The starting design was a 93-residue minibinder that rested its second and third helices against the target, an acyl carrier protein from Streptomyces. All structures here were computed, and each effect came from comparing predicted interfaces, with nothing measured.

Target sequence: MSQDTTVRAAGTGDDASSGAIVTDVMVTITGLPPEVCARPTAALANDLGVDSLQLLEIVETLQGRLGIVVADEVTARVRSVADLQDAVARLMAPAS

Starting design: DDDDDDDEDDEEFRKYLKKLKKPDREKAEEFVRNLKRLRRRKKRSKGGSALIRRLAPRLANRMIRFFAELLPGVPEEELKRVLRKRVRIAFRN

Modelled complex:
Amino acid sequence: MSQDTTVRAAGTGDDASSGAIVTDVMVTITGLPPEVCARPTAALANDLGVDSLQLLEIVETLQGRLGIVVADEVTARVRSVADLQDAVARLMAPAS
Amino acid sequence: DDDDDDDEDDEEFRKYLKKLKKPDREKAEEFVRNLKRLRRRKKRSKGGSALIRRLAPRLANRMIRFFAELLPGVPEEELKRVLRKRVRIAFRN
């Protein structure tokens, strides 16, 4: 493709790619509104009530939809919505 | 209901569970309850078992890391052994 893929701002999930998919999967698994699931500073457990099973359902669903592998050590570090979004964005990068 | 007192059959798990502070113990118990919920989903959703088969070991691994962060003096291999045993107990039919 062109070298101007601009994966910084436009390509990191603002164009209905990984970020939008993360929000959609969270809405599907948790039943919470999209604006809540998209708040970067929200704590998954404390603010959104995402429990240990829901987190893994979200992760497993994202793996299937995005073709990524989210290792257990990565999942263990995910605390907030931003953490999840960042982890997915990093895993979507070609250099894995 | 099959998820009543599985914890009392597993002395090693109970030993480590008792070392946790109350909020952390609640989270540990949540892991166990979620394993039991996943077993119930497995019984109901035979067509969806591929996701469930992937979820069970991932939930166990997350539980192991949770305990390892809170009990750094216990070798991770010891926690893995104990918690994987707890997982097998939770998935017993």
């Amino acid at each position: 493709m062109s070298q101007d893929t601009t994966v910084r701002a436009a390509g990191t999930g603002d164009d209905a790619s990984s970020g939008a998919i993360v929000t959609d999967v969270m809405v599907t698994i948790t039943g919470l509104p999209p604006e809540v699931c998209a708040r970067p500073t929200a704590a998954l457990a404390n603010d959104l009530g995402v429990d240990s099973l829901q987190l893994l359902e979200i992760v497993e669903t994202l793996q299937g939809r995005l073709g990524i592998v989210v290792a257990d050590e990565v999942t263990a570090r995910v605390r907030s919505v931003a953490d999840l979004q960042d982890a997915v964005a990093r895993l979507m990068a070609p250099a894995s | 209901d099959d998820d009543d007192d599985d914890d009392e059959d597993d002395e090693e798990f109970r030993k480590y569970l008792k070392k946790l502070k109350k909020p952390d113990r609640e989270k540990a118990e949540e892991f166990v309850r979620n394993l039991k919920r996943l077993r119930r989903r497995k019984k109901r959703s035979k067509g969806g078992s591929a996701l469930i088969r992937r979820l069970a070991p991932r939930l166990a691994n997350r539980m192991i890391r949770f305990f390892a962060e809170l009990l750094p003096g216990v070798p991770e291999e010891e926690l893995k052994r104990v918690l994987r045993k707890r997982v097998r107990i939770a998935f017993r039919n």

On the binder's helix 2, E30, F31 and N34 gathered around the target's S52, while N34 and L38 lay against its L53. The binder's R37 and R41 formed salt bridges with the target's D51 and E57. Helix 3 covered the target's L56 with L55, R58 and L59, met its E60 with L51, R54, L55 and R58, and continued toward its D72 and A76. Every substitution below was made in the binder, on the best design so far, called the current lead.

## Step 1: R65K/E69M

Both positions were on helix 3, where R65 leaned on the target's A76 and E69 had no consistent partner. Provided R65K/E69M was present, the binder's hold on the target was predicted to loosen. The variant could not be placed reliably, so neither its contacts nor the share of each substitution could be read. The starting design remained the current lead.

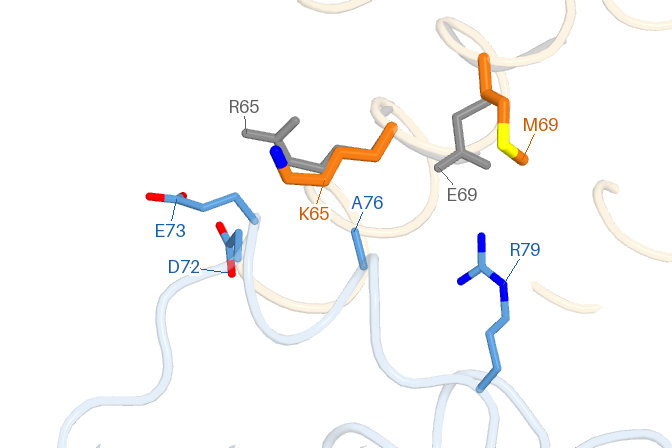
R65K/E69M laid onto the earlier pose near the target's D72, E73, A76 and R79, with old side chains gray, new ones orange and target residues blue. Dashes in these pictures mark polar contacts in a single prediction; only those that persist from model to model count as bonds in the text.

## Step 2: R58W/E69D

The binder's R58 lay against the target's L56, formed salt bridges with E60 and D72, and hydrogen-bonded to Q63 and the backbone of V70. E69 made no lasting contact. The computed outcome of R58W/E69D was a greatly destabilized complex, with no dependable pose. Tryptophan is bulky and uncharged and could not have kept the salt bridges, a likely cost, although E69D may have contributed. The pair was dropped.

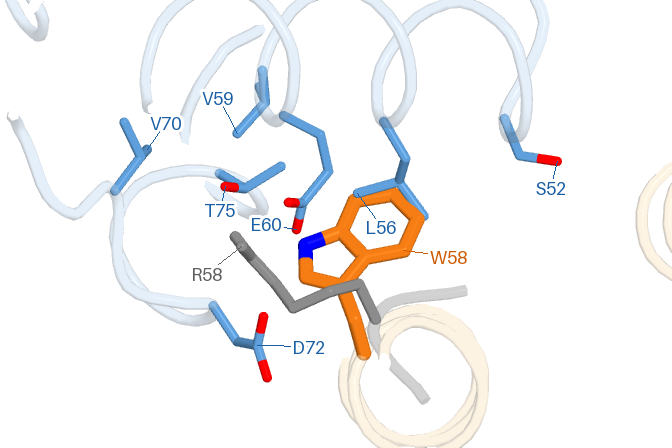
R58W laid onto the earlier pose, among the target's L56, E60, V70 and D72.

## Step 3: R62L/R65G

On the binder's helix 3, R62 only grazed the target's T75 and A76, and R65 rested on A76. Taken together, R62L/R65G was predicted to bind much more tightly than the current lead. L62 settled against the target's L56, D72, T75 and A76, while G65 made no regular contact. Leucine plausibly suited the nonpolar surface of L56, T75 and A76 better than a charged arginine, but the gain belonged to the pair, since neither was tried singly. This variant became the current lead.

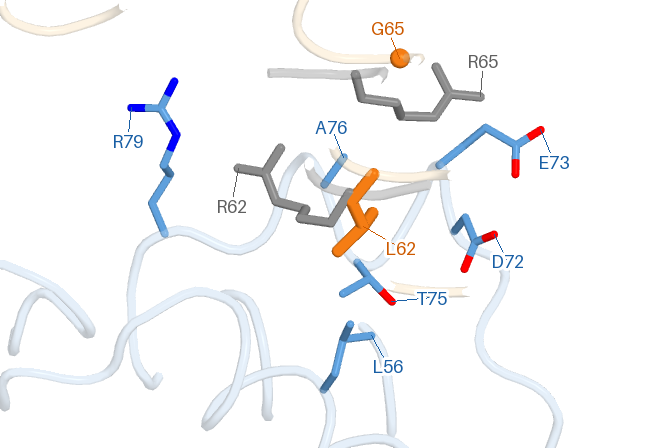
R62L/R65G beside the target's L56, D72, T75 and A76.

## Step 4: N34H

The binder's N34, on helix 2, hydrogen-bonded to the target's S52 and lay against L53. With N34H in place, predicted affinity fell sharply. No trustworthy pose emerged. A small amide may have fitted the space beside S52 in a way the larger, rigid imidazole ring could not. N34 was kept.

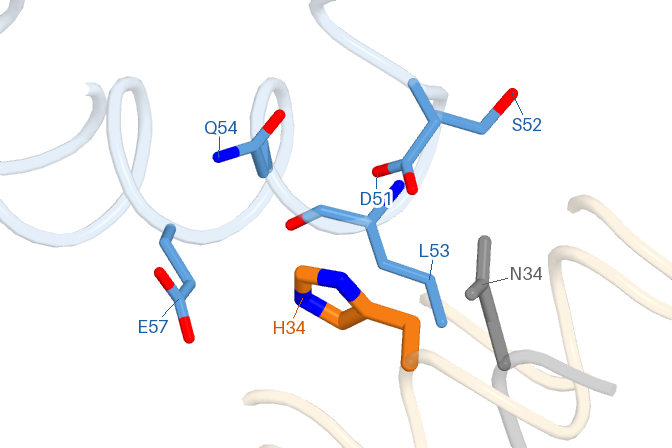
N34H near the target's D51, S52 and L53.

## Step 5: K27R

The binder's K27, also on helix 2, merely brushed the target's S52. With K27R, the modelled complex seemed more loosely bound. R27 came close to the target's R79, another positive charge. Elsewhere the binder's L55 lost contact with the target's E57, and its N61 gained packing against D72. Repulsion may have played a part, though these small shifts gave no firm explanation. K27 stayed.

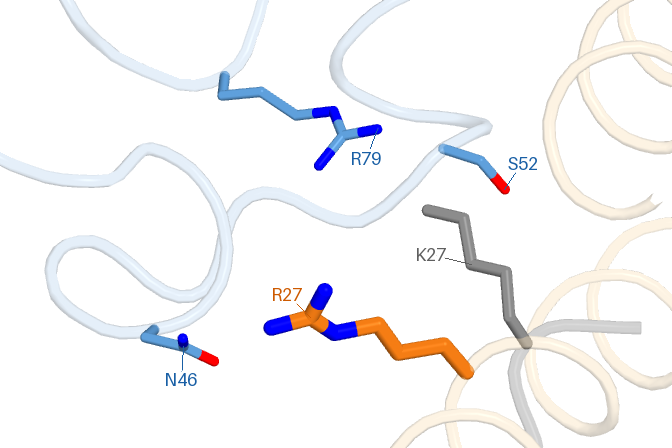
K27R with the target's N46, S52 and R79.

## Step 6: L55R

The binder's L55, on helix 3, lay across the target's L56, E57 and E60. Once L55R was present, the binder's hold was predicted to loosen greatly, and its position became uncertain. The nearby glutamates might seem to invite an arginine, but leucine probably served to cover L56 and the nonpolar stems of those acids, a role poorly suited to a charged group. The substitution was discarded.

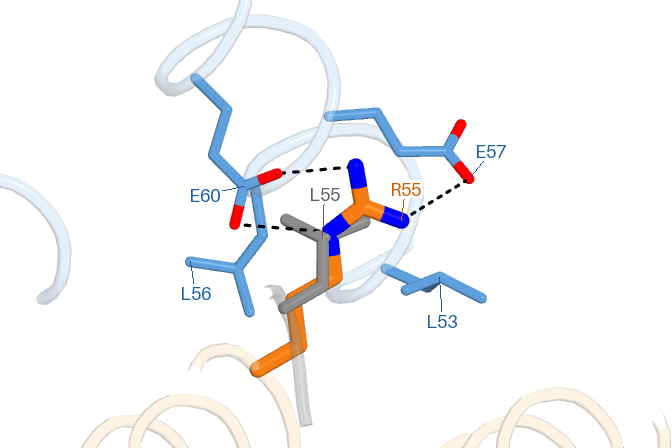
L55R facing the target's L53, L56, E57 and E60.

## Step 7: R58E

This substitution reversed the charge of the binder's R58, which linked the target's E60 and D72 and also touched L56, Q63 and V70. R58E was predicted to destabilize the complex severely. The variant had no reliable placement. A glutamate between two target acids would be expected to replace attraction with repulsion, and it could not donate arginine's hydrogen bonds. The current lead was unchanged.

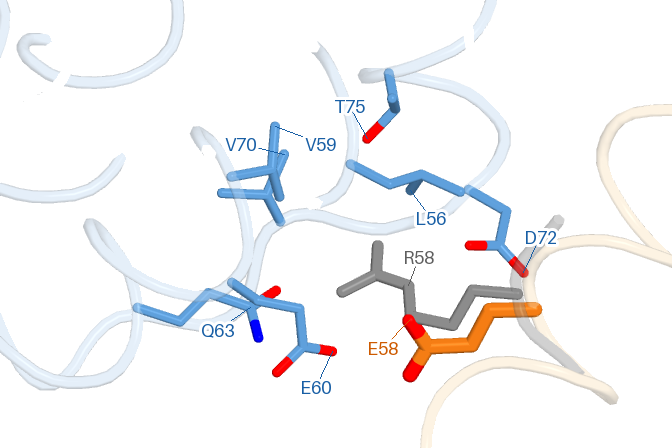
R58E laid onto the earlier pose, near the target's E60, Q63, V70 and D72.

## Step 8: K27M/L55V

The binder's K27 was in glancing contact with the target's S52, and its L55 rested on L56, E57 and E60. The K27M/L55V variant was predicted to bind far less tightly than the current lead, and it gave no credible pose. Valine is shorter than leucine and less favorable in a helix, so it may have covered this surface poorly, but the loss could not be assigned to either substitution. Neither was carried forward.

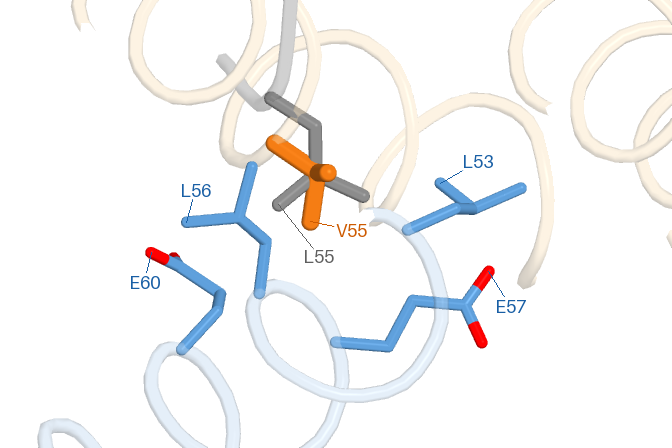
L55V opposite the target's L53, L56, E57 and E60.

## Step 9: L59M/L62F

These binder leucines shared the target's L56, with L59 also touching S52 and L62 also touching D72, T75 and A76. With L59M/L62F, computed affinity dropped steeply. How the variant sat could not be established. Both replacements were hydrophobic, which suggested that shape mattered too: the phenyl ring may have been too large, or the methionine a poorer fit. Both leucines were retained.

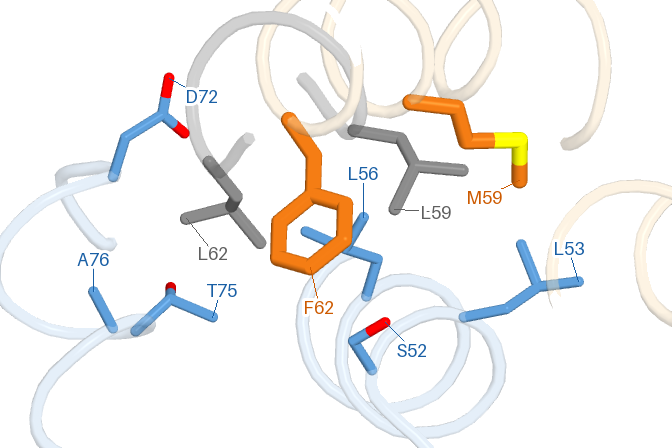
L59M/L62F near the target's S52, L56, D72, T75 and A76.

## Step 10: R58L

The binder's R58 combined packing on the target's L56 with polar bonds to E60, Q63, V70 and D72. With R58L, the predicted complex seemed far more loosely bound and had no well-defined arrangement. Leucine could in principle still have met L56, but it offered nothing to the polar partners, so hydrophobic contact alone was probably insufficient here. R58 stayed.

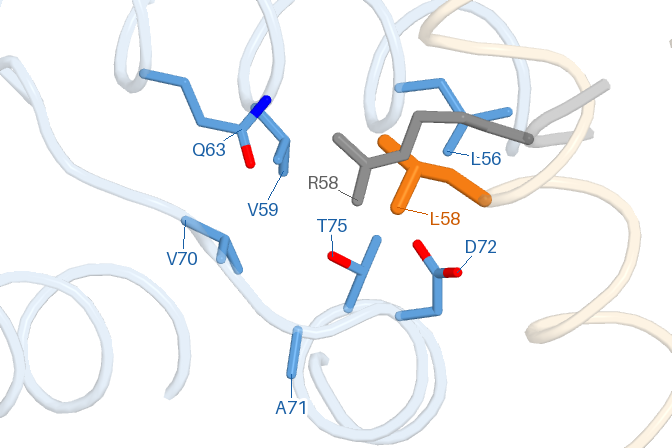
R58L among the target's L56, Q63, V70 and D72.

## Step 11: K27M

Here the binder's K27, which only skimmed the target's S52, was replaced on its own. With K27M present, the modelled hold on the target loosened greatly. M27 just reached the target's R79. The binder's E30 lost a hydrogen bond to S52, L51 slipped off E60 and L55 off E57, while R58 and N61 gained packing on D72.

Lysine may have helped seat the helices indirectly, as its own contact did not explain so large a loss. Charge alone could not account for both this result and K27R. K27M was dropped, and its effect meant that step 8 said little about L55V.

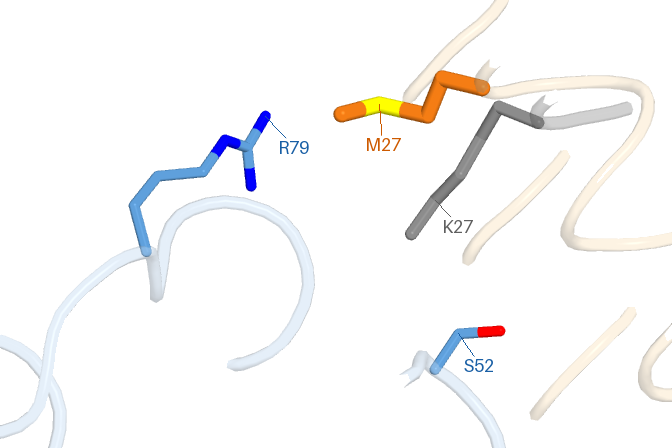
K27M with the target's S52 and R79.

## Step 12: N34Q/E69V

The binder's N34 hydrogen-bonded to the target's S52 and touched L53, while its E69 lightly met R77. N34Q/E69V was computed to destabilize the complex strongly. Q34 lay against the target's D51 and S52 and bonded to the backbone of S52 and L53, but the binder's E30 lost its hydrogen bonds to S52. V69 had no stable contact, and R58 and N61 gained packing on the target's D72. The longer amide may have displaced E30, although E69V could also have mattered. The pair was not kept.

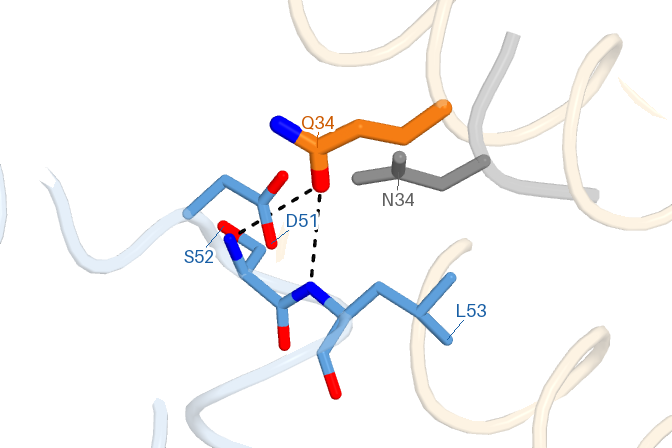
N34Q beside the target's D51, S52 and L53.

## Step 13: E30T/N34Y

The binder's E30 hydrogen-bonded to the side chain and backbone of the target's S52, despite lying against the similarly charged D51. N34 also bonded to S52 and touched L53. The E30T/N34Y variant was expected to bind much less tightly than the current lead, and no convincing pose was found. Threonine may have been too short to reach S52, and tyrosine too large for a site where histidine had also fared badly. Their effects could not be separated, and both were discarded.

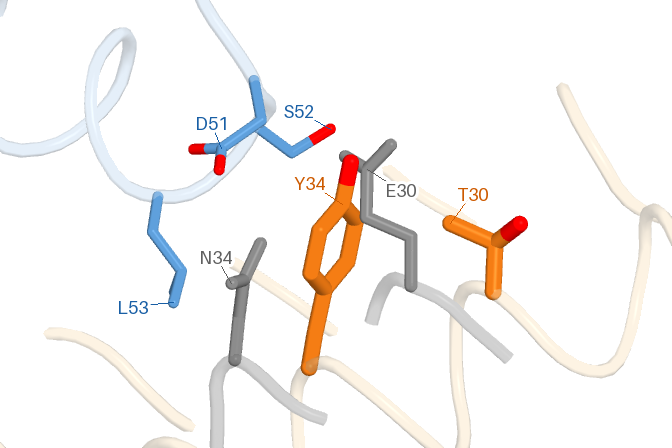
E30T/N34Y around the target's D51, S52 and L53.

## Step 14: G65I

The binder's G65, introduced on helix 3 in step 3, had no regular contact with the target. With G65I, predicted affinity increased. I65 packed against the target's D72, E73 and A76, and the binder's N61 added packing on D72. Isoleucine probably covered the alanine and the stems of the two acids, surface that glycine left open, and replacing glycine may also have steadied the helix. This variant became the current lead.

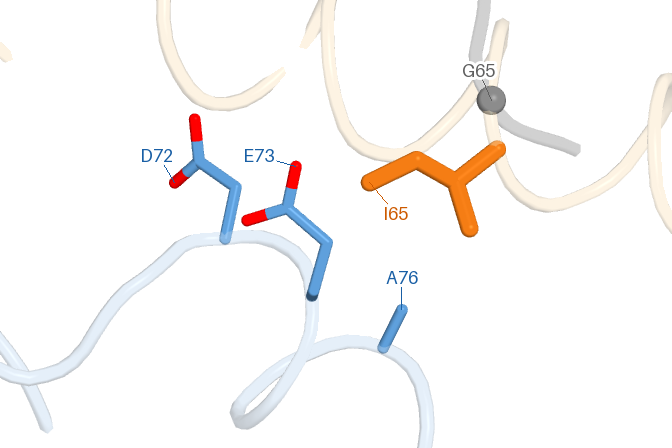
G65I against the target's D72, E73 and A76.

## Step 15: S49E/F66V

Neither the binder's S49, in a loop, nor its F66, on helix 3, was in steady contact with the target. With S49E/F66V, the modelled complex seemed much more loosely bound. The new side chains stayed clear of the target too, but the binder's R58 lost its hydrogen bond to Q63, and its K27 came near the positive R79. The contacts did not account for a loss of this size; a disturbance of the binder's own fold was one possibility. The pair was dropped.

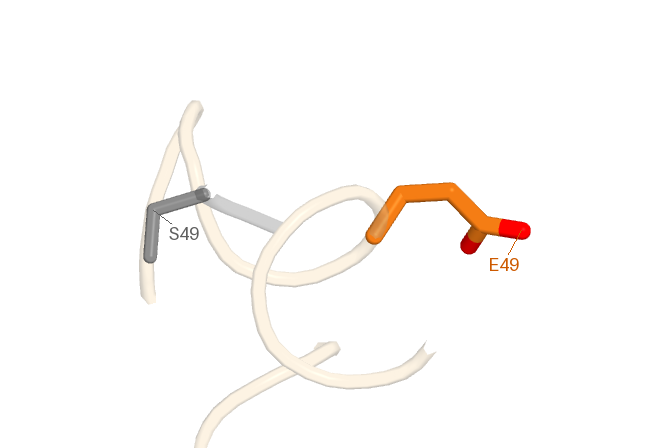
S49E with the old binder laid onto the new pose and no target residue close enough to draw.

## Step 16: D4E

The binder's D4 sat in the acidic loop at its N-terminus, with no persistent target contact. With D4E present, the binder's hold was predicted to stay about the same. E4 did not engage the target either, and a slightly longer acid away from the interface presumably changed little. The current lead kept D4.

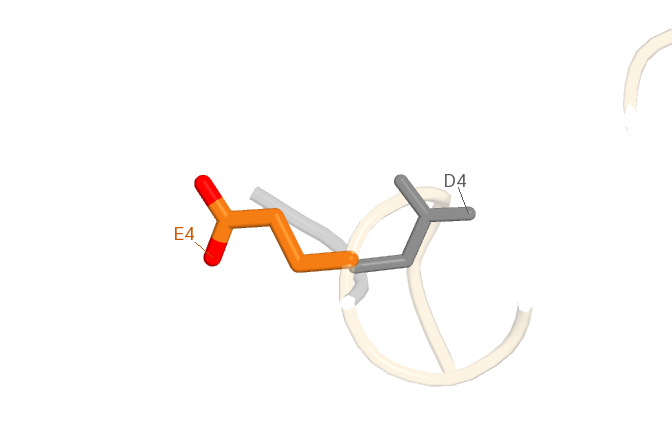
D4E, with no target residue near enough to be shown.

## Step 17: R39K

The binder's R39 was on helix 2 but had no steady partner on the target. R39K left the computed stability of the complex essentially unchanged. K39 likewise found no partner, and it preserved the positive charge, which probably explained the tolerance. It was not adopted.

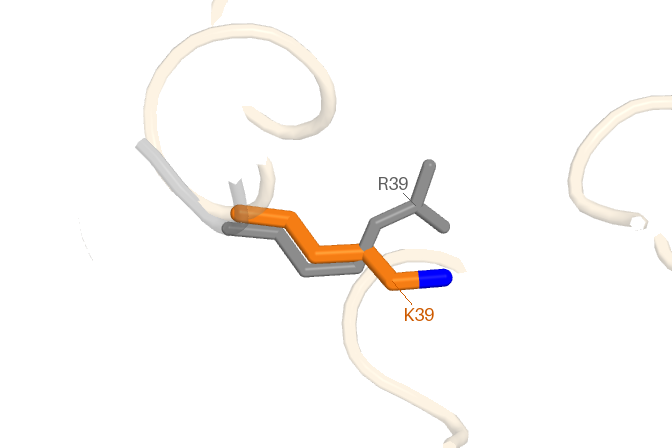
R39K, with no target residue within drawing range.

## Step 18: R37L

The binder's R37, on helix 2, formed a salt bridge with the target's D51 and lay against L53. The R37L variant was predicted to bind about as tightly as the current lead. L37 gave up the salt bridge and only grazed L53. That ion pair therefore seemed to contribute little, perhaps because water competes well for charges at the edge of an interface. With no gain from the substitution, R37 stayed.

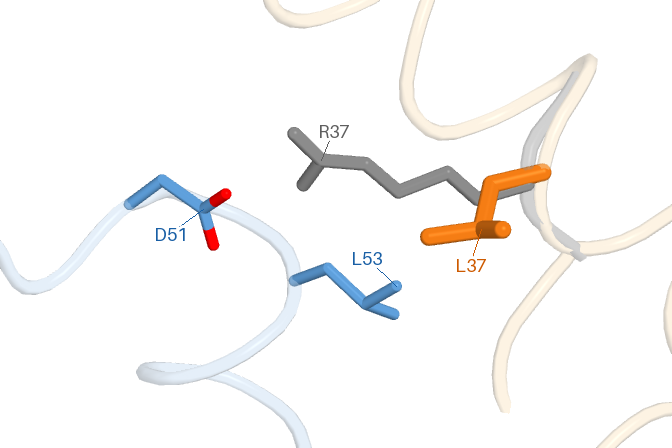
R37L near the target's D51 and L53.

## Step 19: R58M

The binder's R58 still touched the target's L56, bridged E60 and D72, and hydrogen-bonded to Q63 and the V70 backbone. With R58M, predicted affinity decreased. M58 kept only the contact with L56, while the binder's L55 came away from E60 and its L59 from S52. Methionine apparently stood in for arginine's nonpolar stem but not its charged tip. The loss was milder than with R58L, though the two were made on different leads. R58M was not kept.

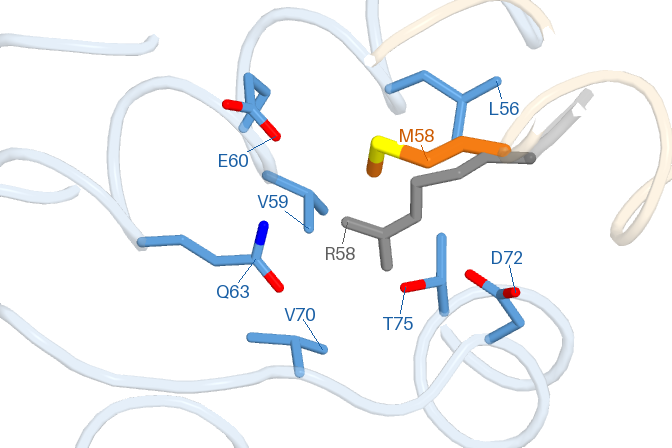
R58M among the target's L56, E60, Q63, V70 and D72.

## The final design and what the target wants

The best design was the one from step 14, which differed from the start by R62L/R65I. It was predicted to bind far better than the starting design, with a confidently modelled interface.

Final design: DDDDDDDEDDEEFRKYLKKLKKPDREKAEEFVRNLKRLRRRKKRSKGGSALIRRLAPRLANLMIIFFAELLPGVPEEELKRVLRKRVRIAFRN

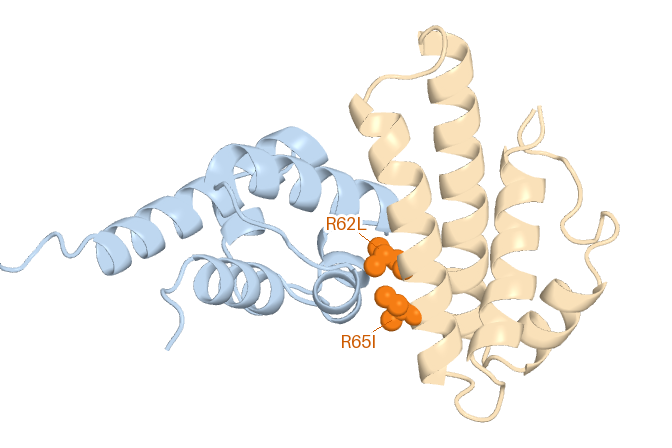
The whole final complex, with the target pale blue, the binder pale orange and the side chains that differ from the start as orange spheres.

The predictions favored a hydrophobic strip along the binder's helix 3. Leucines at 55, 59 and 62 surrounded the target's L56, and isoleucine at 65 extended the cover over D72, E73 and A76. Of these, I65 and L55 were supported by single substitutions, whereas L59 and L62 were only changed in pairs. Within the strip, position 58 called for arginine, whose charged tip joined the target's E60 and D72 and bonded to Q63 and V70. Every replacement tried there fared worse.

On the binder's helix 2, the predictions favored a small amide at 34, sharing the target's S52 with E30, and lysine at 27 for reasons the contacts left unclear. Salt bridges were not all equal, since the one from R37 to the target's D51 was dispensable. Those from R41 to E57, R54 to E60 and E69 to R77 were present in the final model but never tested singly.

The changes to avoid, by these predictions, were removing or reversing the charge at 58, putting arginine at 55, enlarging 34, and combining L59M with L62F. Conservative swaps at 4 and 39 were tolerated, but S49E/F66V showed that positions without target contacts were not always free to change.